The target was a MoaD/ThiS family protein from a Gemmatimonadaceae bacterium.

Target sequence: MITIELPRSLIGPNDKGTIVLQENFRTVGDAIRALETHTPAAIDSVLDERGNLRQHVNVFLNAENTRFLNGLDTPAPDGSRIFVIGAISGG

Starting minibinder sequence: SDQDKMADAESLLAQARALIQMHGIKSPETKRMLREAEAHFRRLKRDGEVTARDVRSLMEQVLEVMRKINPAVEEIEAAANQ

The two are predicted to dock like this:
Amino acid sequence: MITIELPRSLIGPNDKGTIVLQENFRTVGDAIRALETHTPAAIDSVLDERGNLRQHVNVFLNAENTRFLNGLDTPAPDGSRIFVIGAISGG
Amino acid sequence: SDQDKMADAESLLAQARALIQMHGIKSPETKRMLREAEAHFRRLKRDGEVTARDVRSLMEQVLEVMRKINPAVEEIEAAANQ
């Protein structure tokens, strides 16, 4: 089970910002790609057509920015919480 | 680095405050949580010697504020439809 928190800037006014995925996923990227079947509109805001994060999108795994880990290839243990955040300054 | 992570936290706090203003969020809980996270950030910045544990604790608090914004907007929208 993985929980994904989506920001208001990337979803519509009536969309849910918290998506609970009951599946197990090997990586953060696999969990994010599973959004396509749950909220297809949000996935286009997060990933480009090649499956990479859009330039100003940041992904946190359990309060760690995955840019300091292995990006989308970061392992996503069962019970993890993923935050998708647009536009952060800093490193 | 802990400095990069502190900069991330600062940017997220600013983003949270902007979102609260943009959507007109009035939730006392959400506003209180933002103020507490901002105070936490200021204390760590003032003290100067920030551990990785301190930064993780701050970031957890900041991300929880970000999480509260969605239900706070939903509450406003529900009230507007009454």

All structures and binding effects described here are model predictions, so experiments might show something different.

The first variant changed N to H at position 70, in binder helix 3, and its predicted affinity was much lower. N70 had hydrogen-bonded to the backbone of target L6 and rested against R8. The bulkier histidine lay against target P7 and F83 instead, and binder V73 also lost contact with R8, suggesting a poor fit beside this loop.

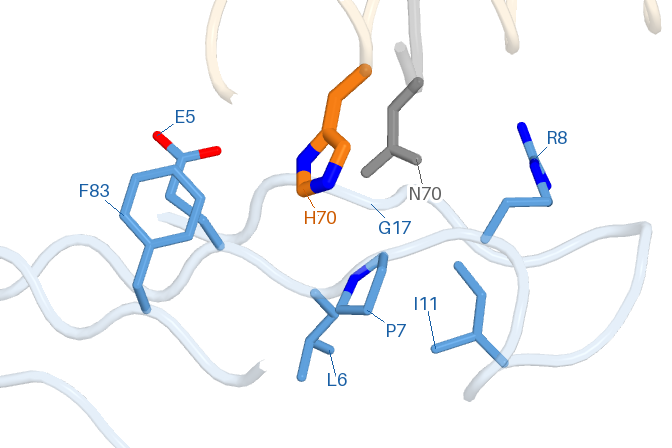
N to H at position 70 near target L6, P7, R8 and F83, with the old side chain gray, the new one orange and target residues blue. These views use one predicted model apiece and draw its polar contacts as dashes; a bond that most other predictions lack is treated as absent in the text.

Combining Q to I at position 15 (helix 1) with R to K at position 67 (helix 3) gave a poorer predicted binder. Isoleucine packed against target I88 but could not replace the glutamine's hydrogen bond to the G86 backbone. Lysine formed a salt bridge with target E5, yet left F83 and approached the like-charged R81. Either trade could have been costly.

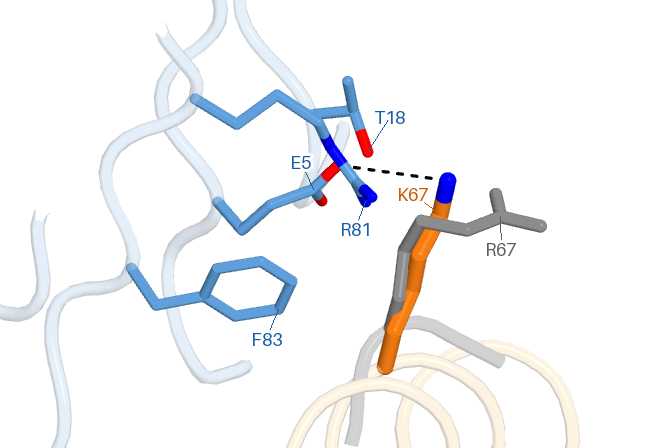
R to K at position 67, with target E5, T18, R81 and F83.

L to M at position 12 (helix 1), together with E to A at position 74 (helix 3), had a positive predicted effect. The longer, flexible methionine kept the leucine's contact with target F60 and reached I88 in place of I85. E74 had only grazed the target, whereas the small alanine settled against N14. Both mutations entered the working design, though their contributions could not be separated.

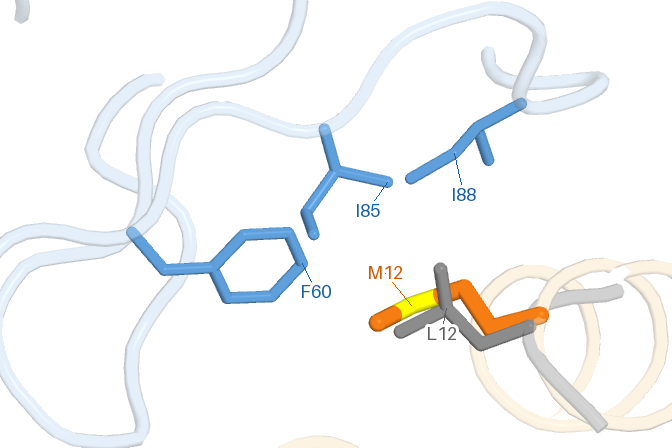
L to M at position 12, with target F60, I85 and I88.

With D to L at position 8 and M back to L at position 12, both in helix 1, the design ranked far worse. L8 packed against target N58 and F60 but could not form the aspartate's salt bridge with target R67. L12 touched I85 rather than F60 and I88, and binder K5 lost its salt bridge with target E64. The added hydrophobic contact apparently did not repay these losses.

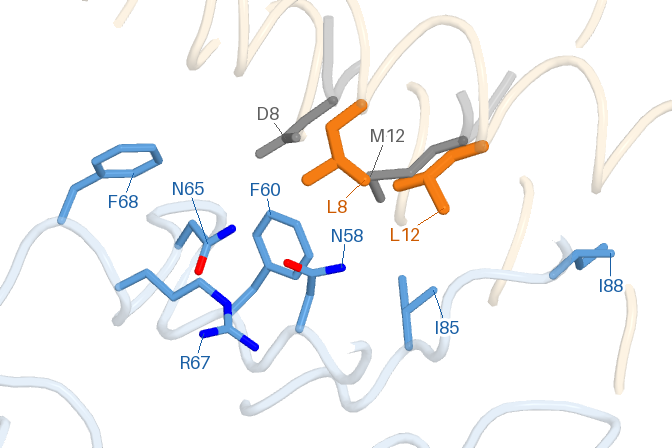
D to L at position 8 and M to L at position 12, with target N58, F60, R67, I85 and I88.

The pairing of R to Y at position 67 and P to K at position 71, both in helix 3, was predicted to be helpful. Tyrosine lay against target E5 as arginine had, while position 71 made no lasting contact before or after. Binder E64 gained a salt bridge with target R81, and binder A74 met R8. Removing a positive charge near R81 may have helped, as may removing a helix-straining proline. Both mutations were carried forward.

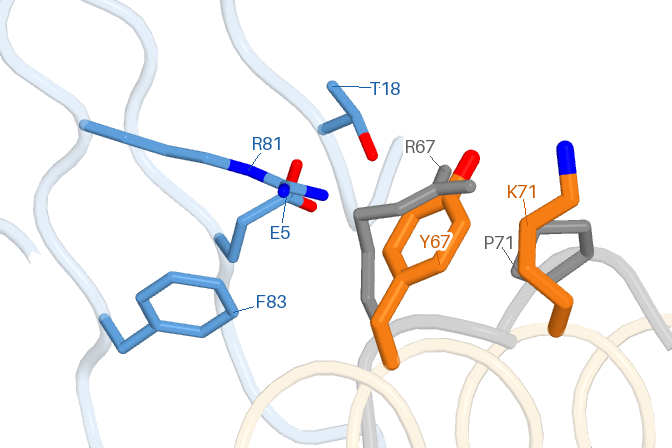
R to Y at position 67 and P to K at position 71, with target E5, T18, R81 and F83.

Predicted affinity was much lower after changing A to V at position 74 and E to Q at position 77, both in helix 3. Valine still packed against target R8, but the glutamate's salt bridge to that arginine became a hydrogen bond from neutral glutamine. The lost charge pairing was a plausible cause, although valine is also less suited to helices than alanine.

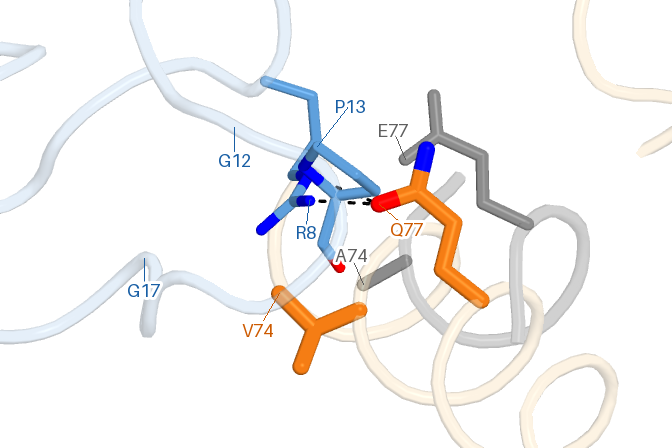
A to V at position 74 and E to Q at position 77, with target R8, G12, P13 and G17.

A variant with Y to K at position 67 and N to L at position 70 was a much poorer predicted binder. Lysine gained a salt bridge with target E5 and a hydrogen bond to T18, but again sat near R81. N70 had only skimmed target residues 6 to 8, whereas leucine pressed against P7. Binder V73 and E77 both lost their hold on target R8, which may have outweighed the new bonds.

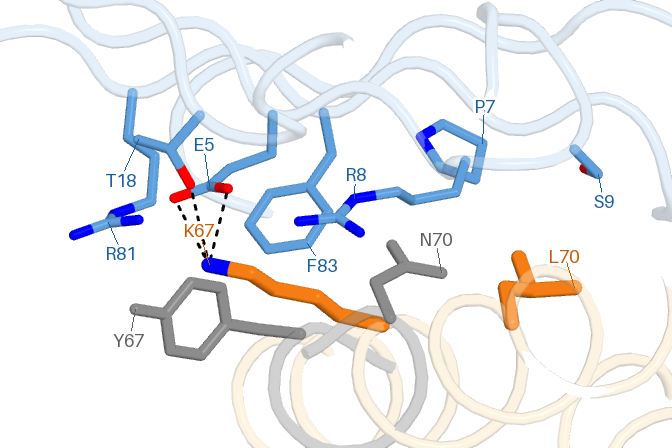
Y to K at position 67 and N to L at position 70, with target E5, P7, R8, T18 and R81.

L to K at position 63 with E to D at position 64, both in helix 3, had a strongly negative predicted effect. The complex could no longer be modelled with confidence. L63 had covered target F60, F83 and I85, a nonpolar patch that would probably resist burying a lysine. The shorter aspartate might also have struggled to reach target R81.

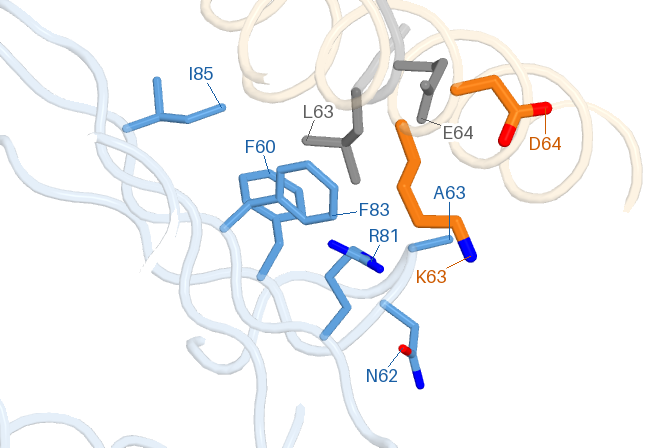
L to K at position 63 and E to D at position 64, with target F60, R81, F83 and I85.

Changing D to Y at position 4 (helix 1) and Y to D at position 67 was predicted to be very harmful. No reliable binding arrangement emerged, so the explanation remained tentative. A large ring replaced the small residue beside target F68, while a negative charge replaced the tyrosine beside the acidic target E5.

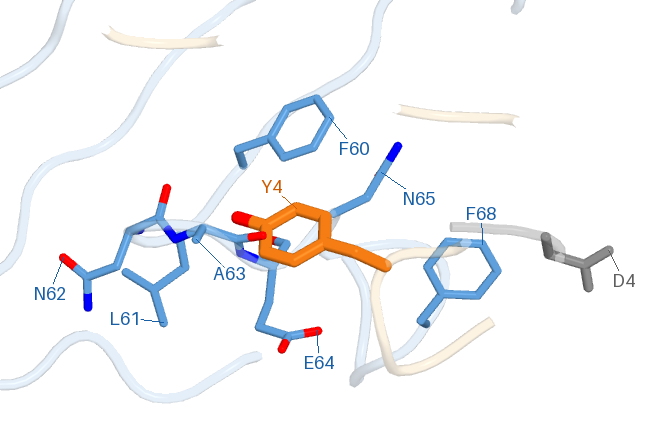
D to Y at position 4, with the variant laid onto the earlier design's pose near target E64, N65 and F68.

On its own, N to T at position 70 ranked far worse. Threonine packed against target P7, where asparagine had made only glancing contact, while binder V73 lost target R8 and binder M12 lost I85. Since threonine is close to asparagine in size, this position seemed sensitive to shape as well as bulk.

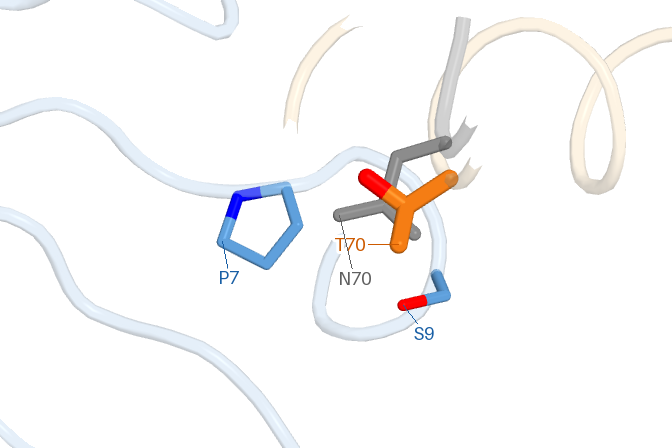
N to T at position 70 near target P7 and S9, with the old binder laid onto the new pose.

The single mutation D to I at position 4 gave much lower predicted affinity. The aspartate had rested on target F68, but isoleucine found no steady partner and the binder shifted. Binder K5 lost target E64 and F68, and binder D8 lost target R67, while helix 3 picked up other contacts. D4 therefore appeared to help position the charged start of helix 1.

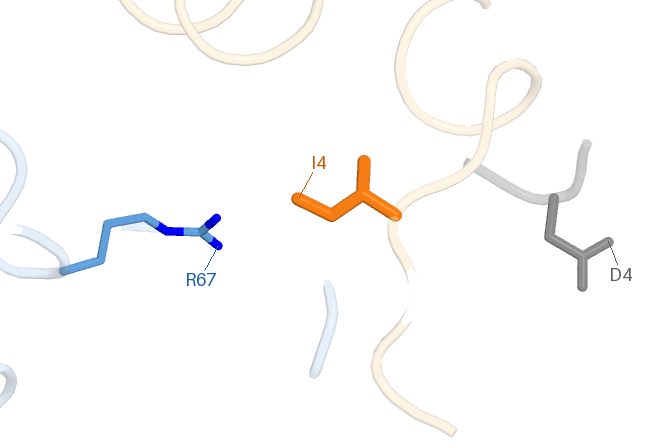
D to I at position 4 near target R67, with the old binder laid onto the new pose.

The predicted effect of S to D at position 11 (helix 1) and V to F at position 73 (helix 3) was negative. Serine had packed against target I88, which the aspartate hardly reached, perhaps because a charge suited that nonpolar neighbor poorly. Phenylalanine kept the valine's contact with target R8, and its extra bulk brought no new partner.

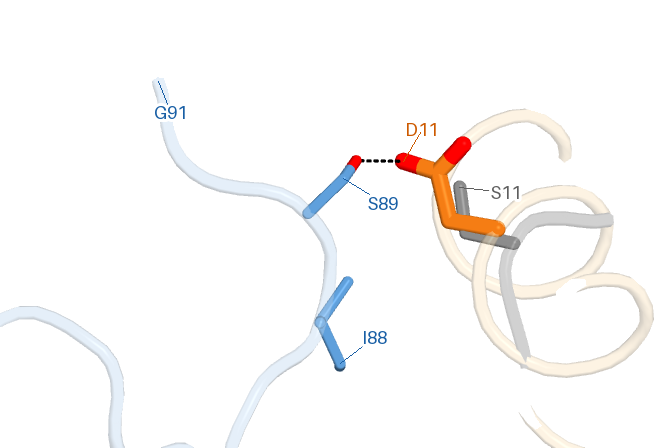
S to D at position 11, with target I88, S89 and G91.

D to E at position 8, combined with E to L at position 64, produced a much poorer predicted binder. It adopted a different pose, in which E8 hydrogen-bonded to target H56 instead of pairing with target R67. L64 had no stable contact to replace the salt bridge with target R81. Keeping the negative charge at position 8 was thus not enough in this combination.

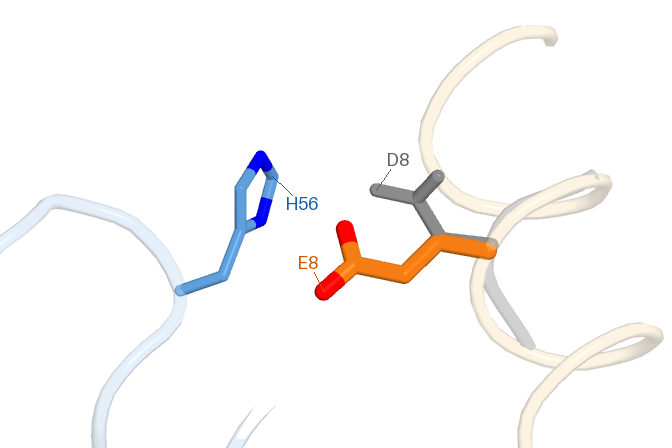
D to E at position 8 near target H56, with the old binder laid onto the new pose.

Changing Y back to R at position 67 alongside N to F at position 70 ranked far worse. Arginine touched target E5 and F83, and phenylalanine spread over L6, P7 and F83. However, binder M12 and L63 both lost target I85, and binder Q15 lost a hydrogen bond to the A87 backbone. The large ring may have unseated the binder from that neighboring surface.

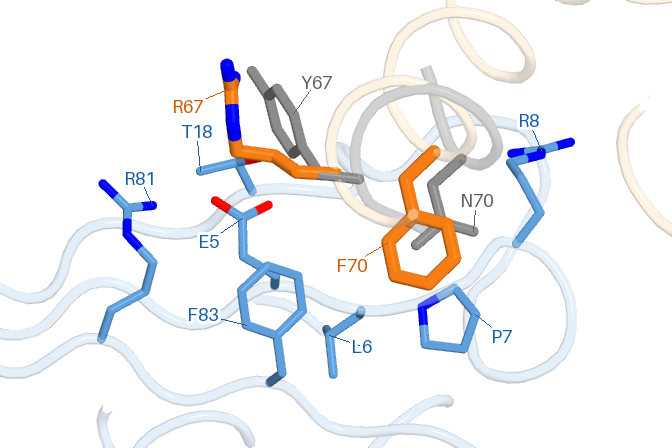
Y to R at position 67 and N to F at position 70, with target E5, L6, P7 and F83.

N to V at position 81, at the end of helix 3, was predicted to be harmless but brought no gain. Asparagine had only brushed target P13, and valine made no persistent contact, consistent with a position outside the main interface. The working design kept N81.

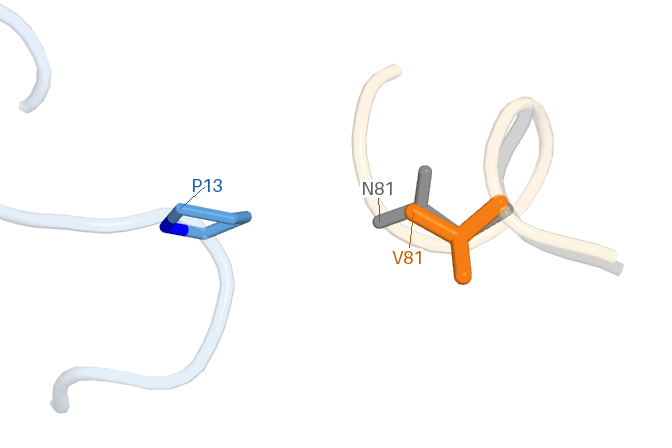
N to V at position 81, with target P13.

Predicted affinity was higher with M to F at position 66, in helix 3. Both residues packed against target I85, but the broad, rigid ring probably fitted this nonpolar surface more closely. Binder L63 gained contact with target A63 and binder Y67 with F83, although binder R56 lost its salt bridge with target E64. F66 joined the working design.

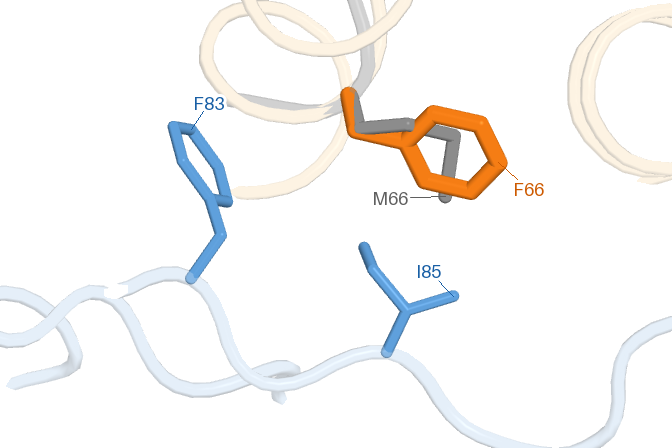
M to F at position 66, with target F83 and I85.

Together, E to N at position 64 and N to D at position 70 were predicted to be very harmful. D70 seemed well placed, forming a salt bridge with target R8 and a hydrogen bond to its backbone. Yet neutral N64 gave up the salt bridge with target R81, binder Y67 left F83, and binder V73 left R8. The new bonds apparently could not offset these losses.

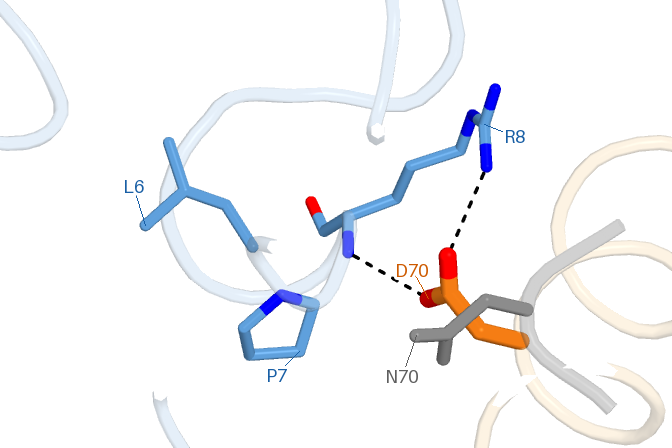
N to D at position 70, with target L6, P7 and R8.

A variant carrying D to I at position 8 and L to I at position 63 ranked far worse. I8 touched target F68 but abandoned target R67 and I88. I63 kept target F60, A63 and F83 while losing I85, possibly because isoleucine branches closer to the backbone. Binder K5, M12 and Q15 also lost contacts, suggesting that helix 1 had loosened.

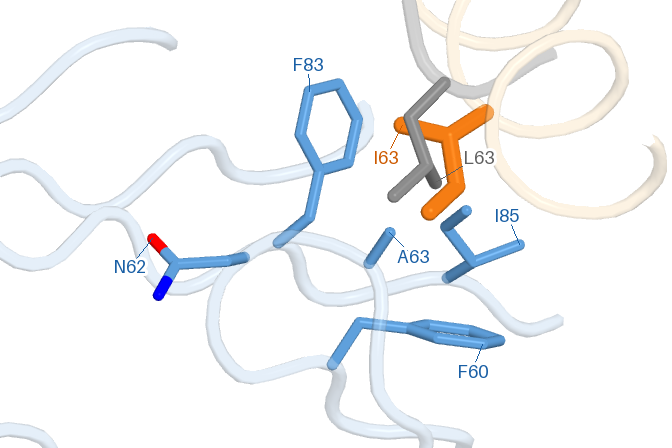
L to I at position 63, with target F60, A63, F83 and I85.

D to T at position 8 with E to Q at position 60 (helix 3) had a strongly negative predicted effect. Threonine lost the salt bridge with target R67 and only grazed F60, while glutamine drew back from target A63. Binder D4 also lost target F68, and binder M12 lost I88. Every replacement of D8 had broken that salt bridge and fared badly, though none was tested alone.

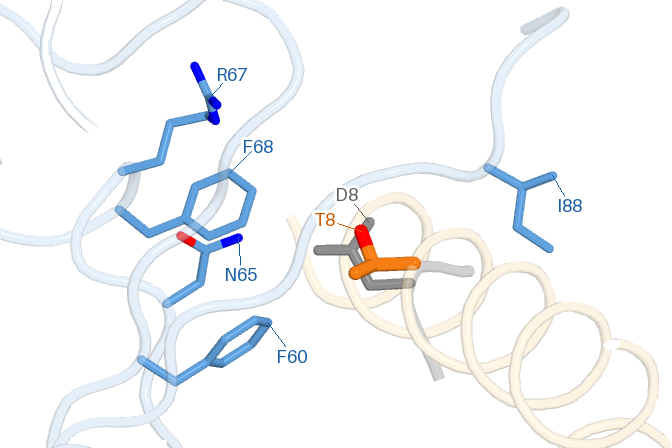
D to T at position 8, with target F60, N65, R67, F68 and I88.

The best design combined M12, F66, Y67, K71 and A74. It ranked far better than the starting design, and its interface was predicted with confidence.

Final sequence: SDQDKMADAESMLAQARALIQMHGIKSPETKRMLREAEAHFRRLKRDGEVTARDVRSLMEQVLEVFYKINKAVAEIEAAANQ

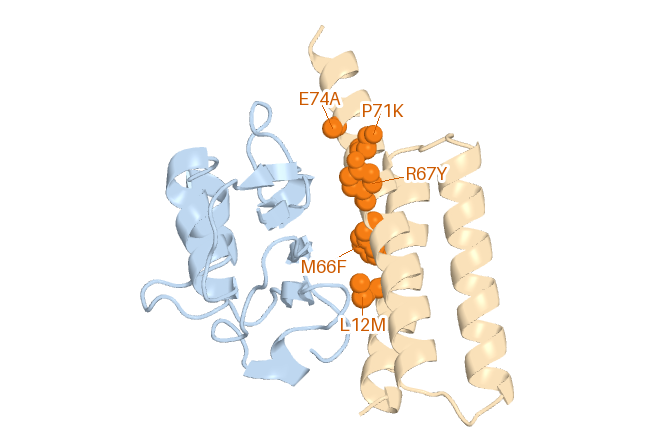
The final complex, with the target pale blue, the binder pale orange and side chains that differ from the start as orange spheres.

Overall, the predictions favored nonpolar side chains over target F60, A63, F83, I85 and I88, supplied by binder M12, M59, L63 and F66, with Y67 lying against target E5 and F83. Around this patch they favored complementary charges: binder K5 with target E64, D8 with target R67, E64 with target R81, and E77 with target R8. Binder D4 rested on target F68, Q15 hydrogen-bonded to the target backbone, and the compact V73 and A74 flanked target R8.

The predictions disfavored removing those charge pairs, placing a charge at binder positions 11, 63 or 67, and replacing D4 with a large hydrophobic residue, although much of this evidence came from paired mutations. They also favored keeping N70 despite its slight final contact, since every variant that replaced it ranked far worse, even when it made new contacts.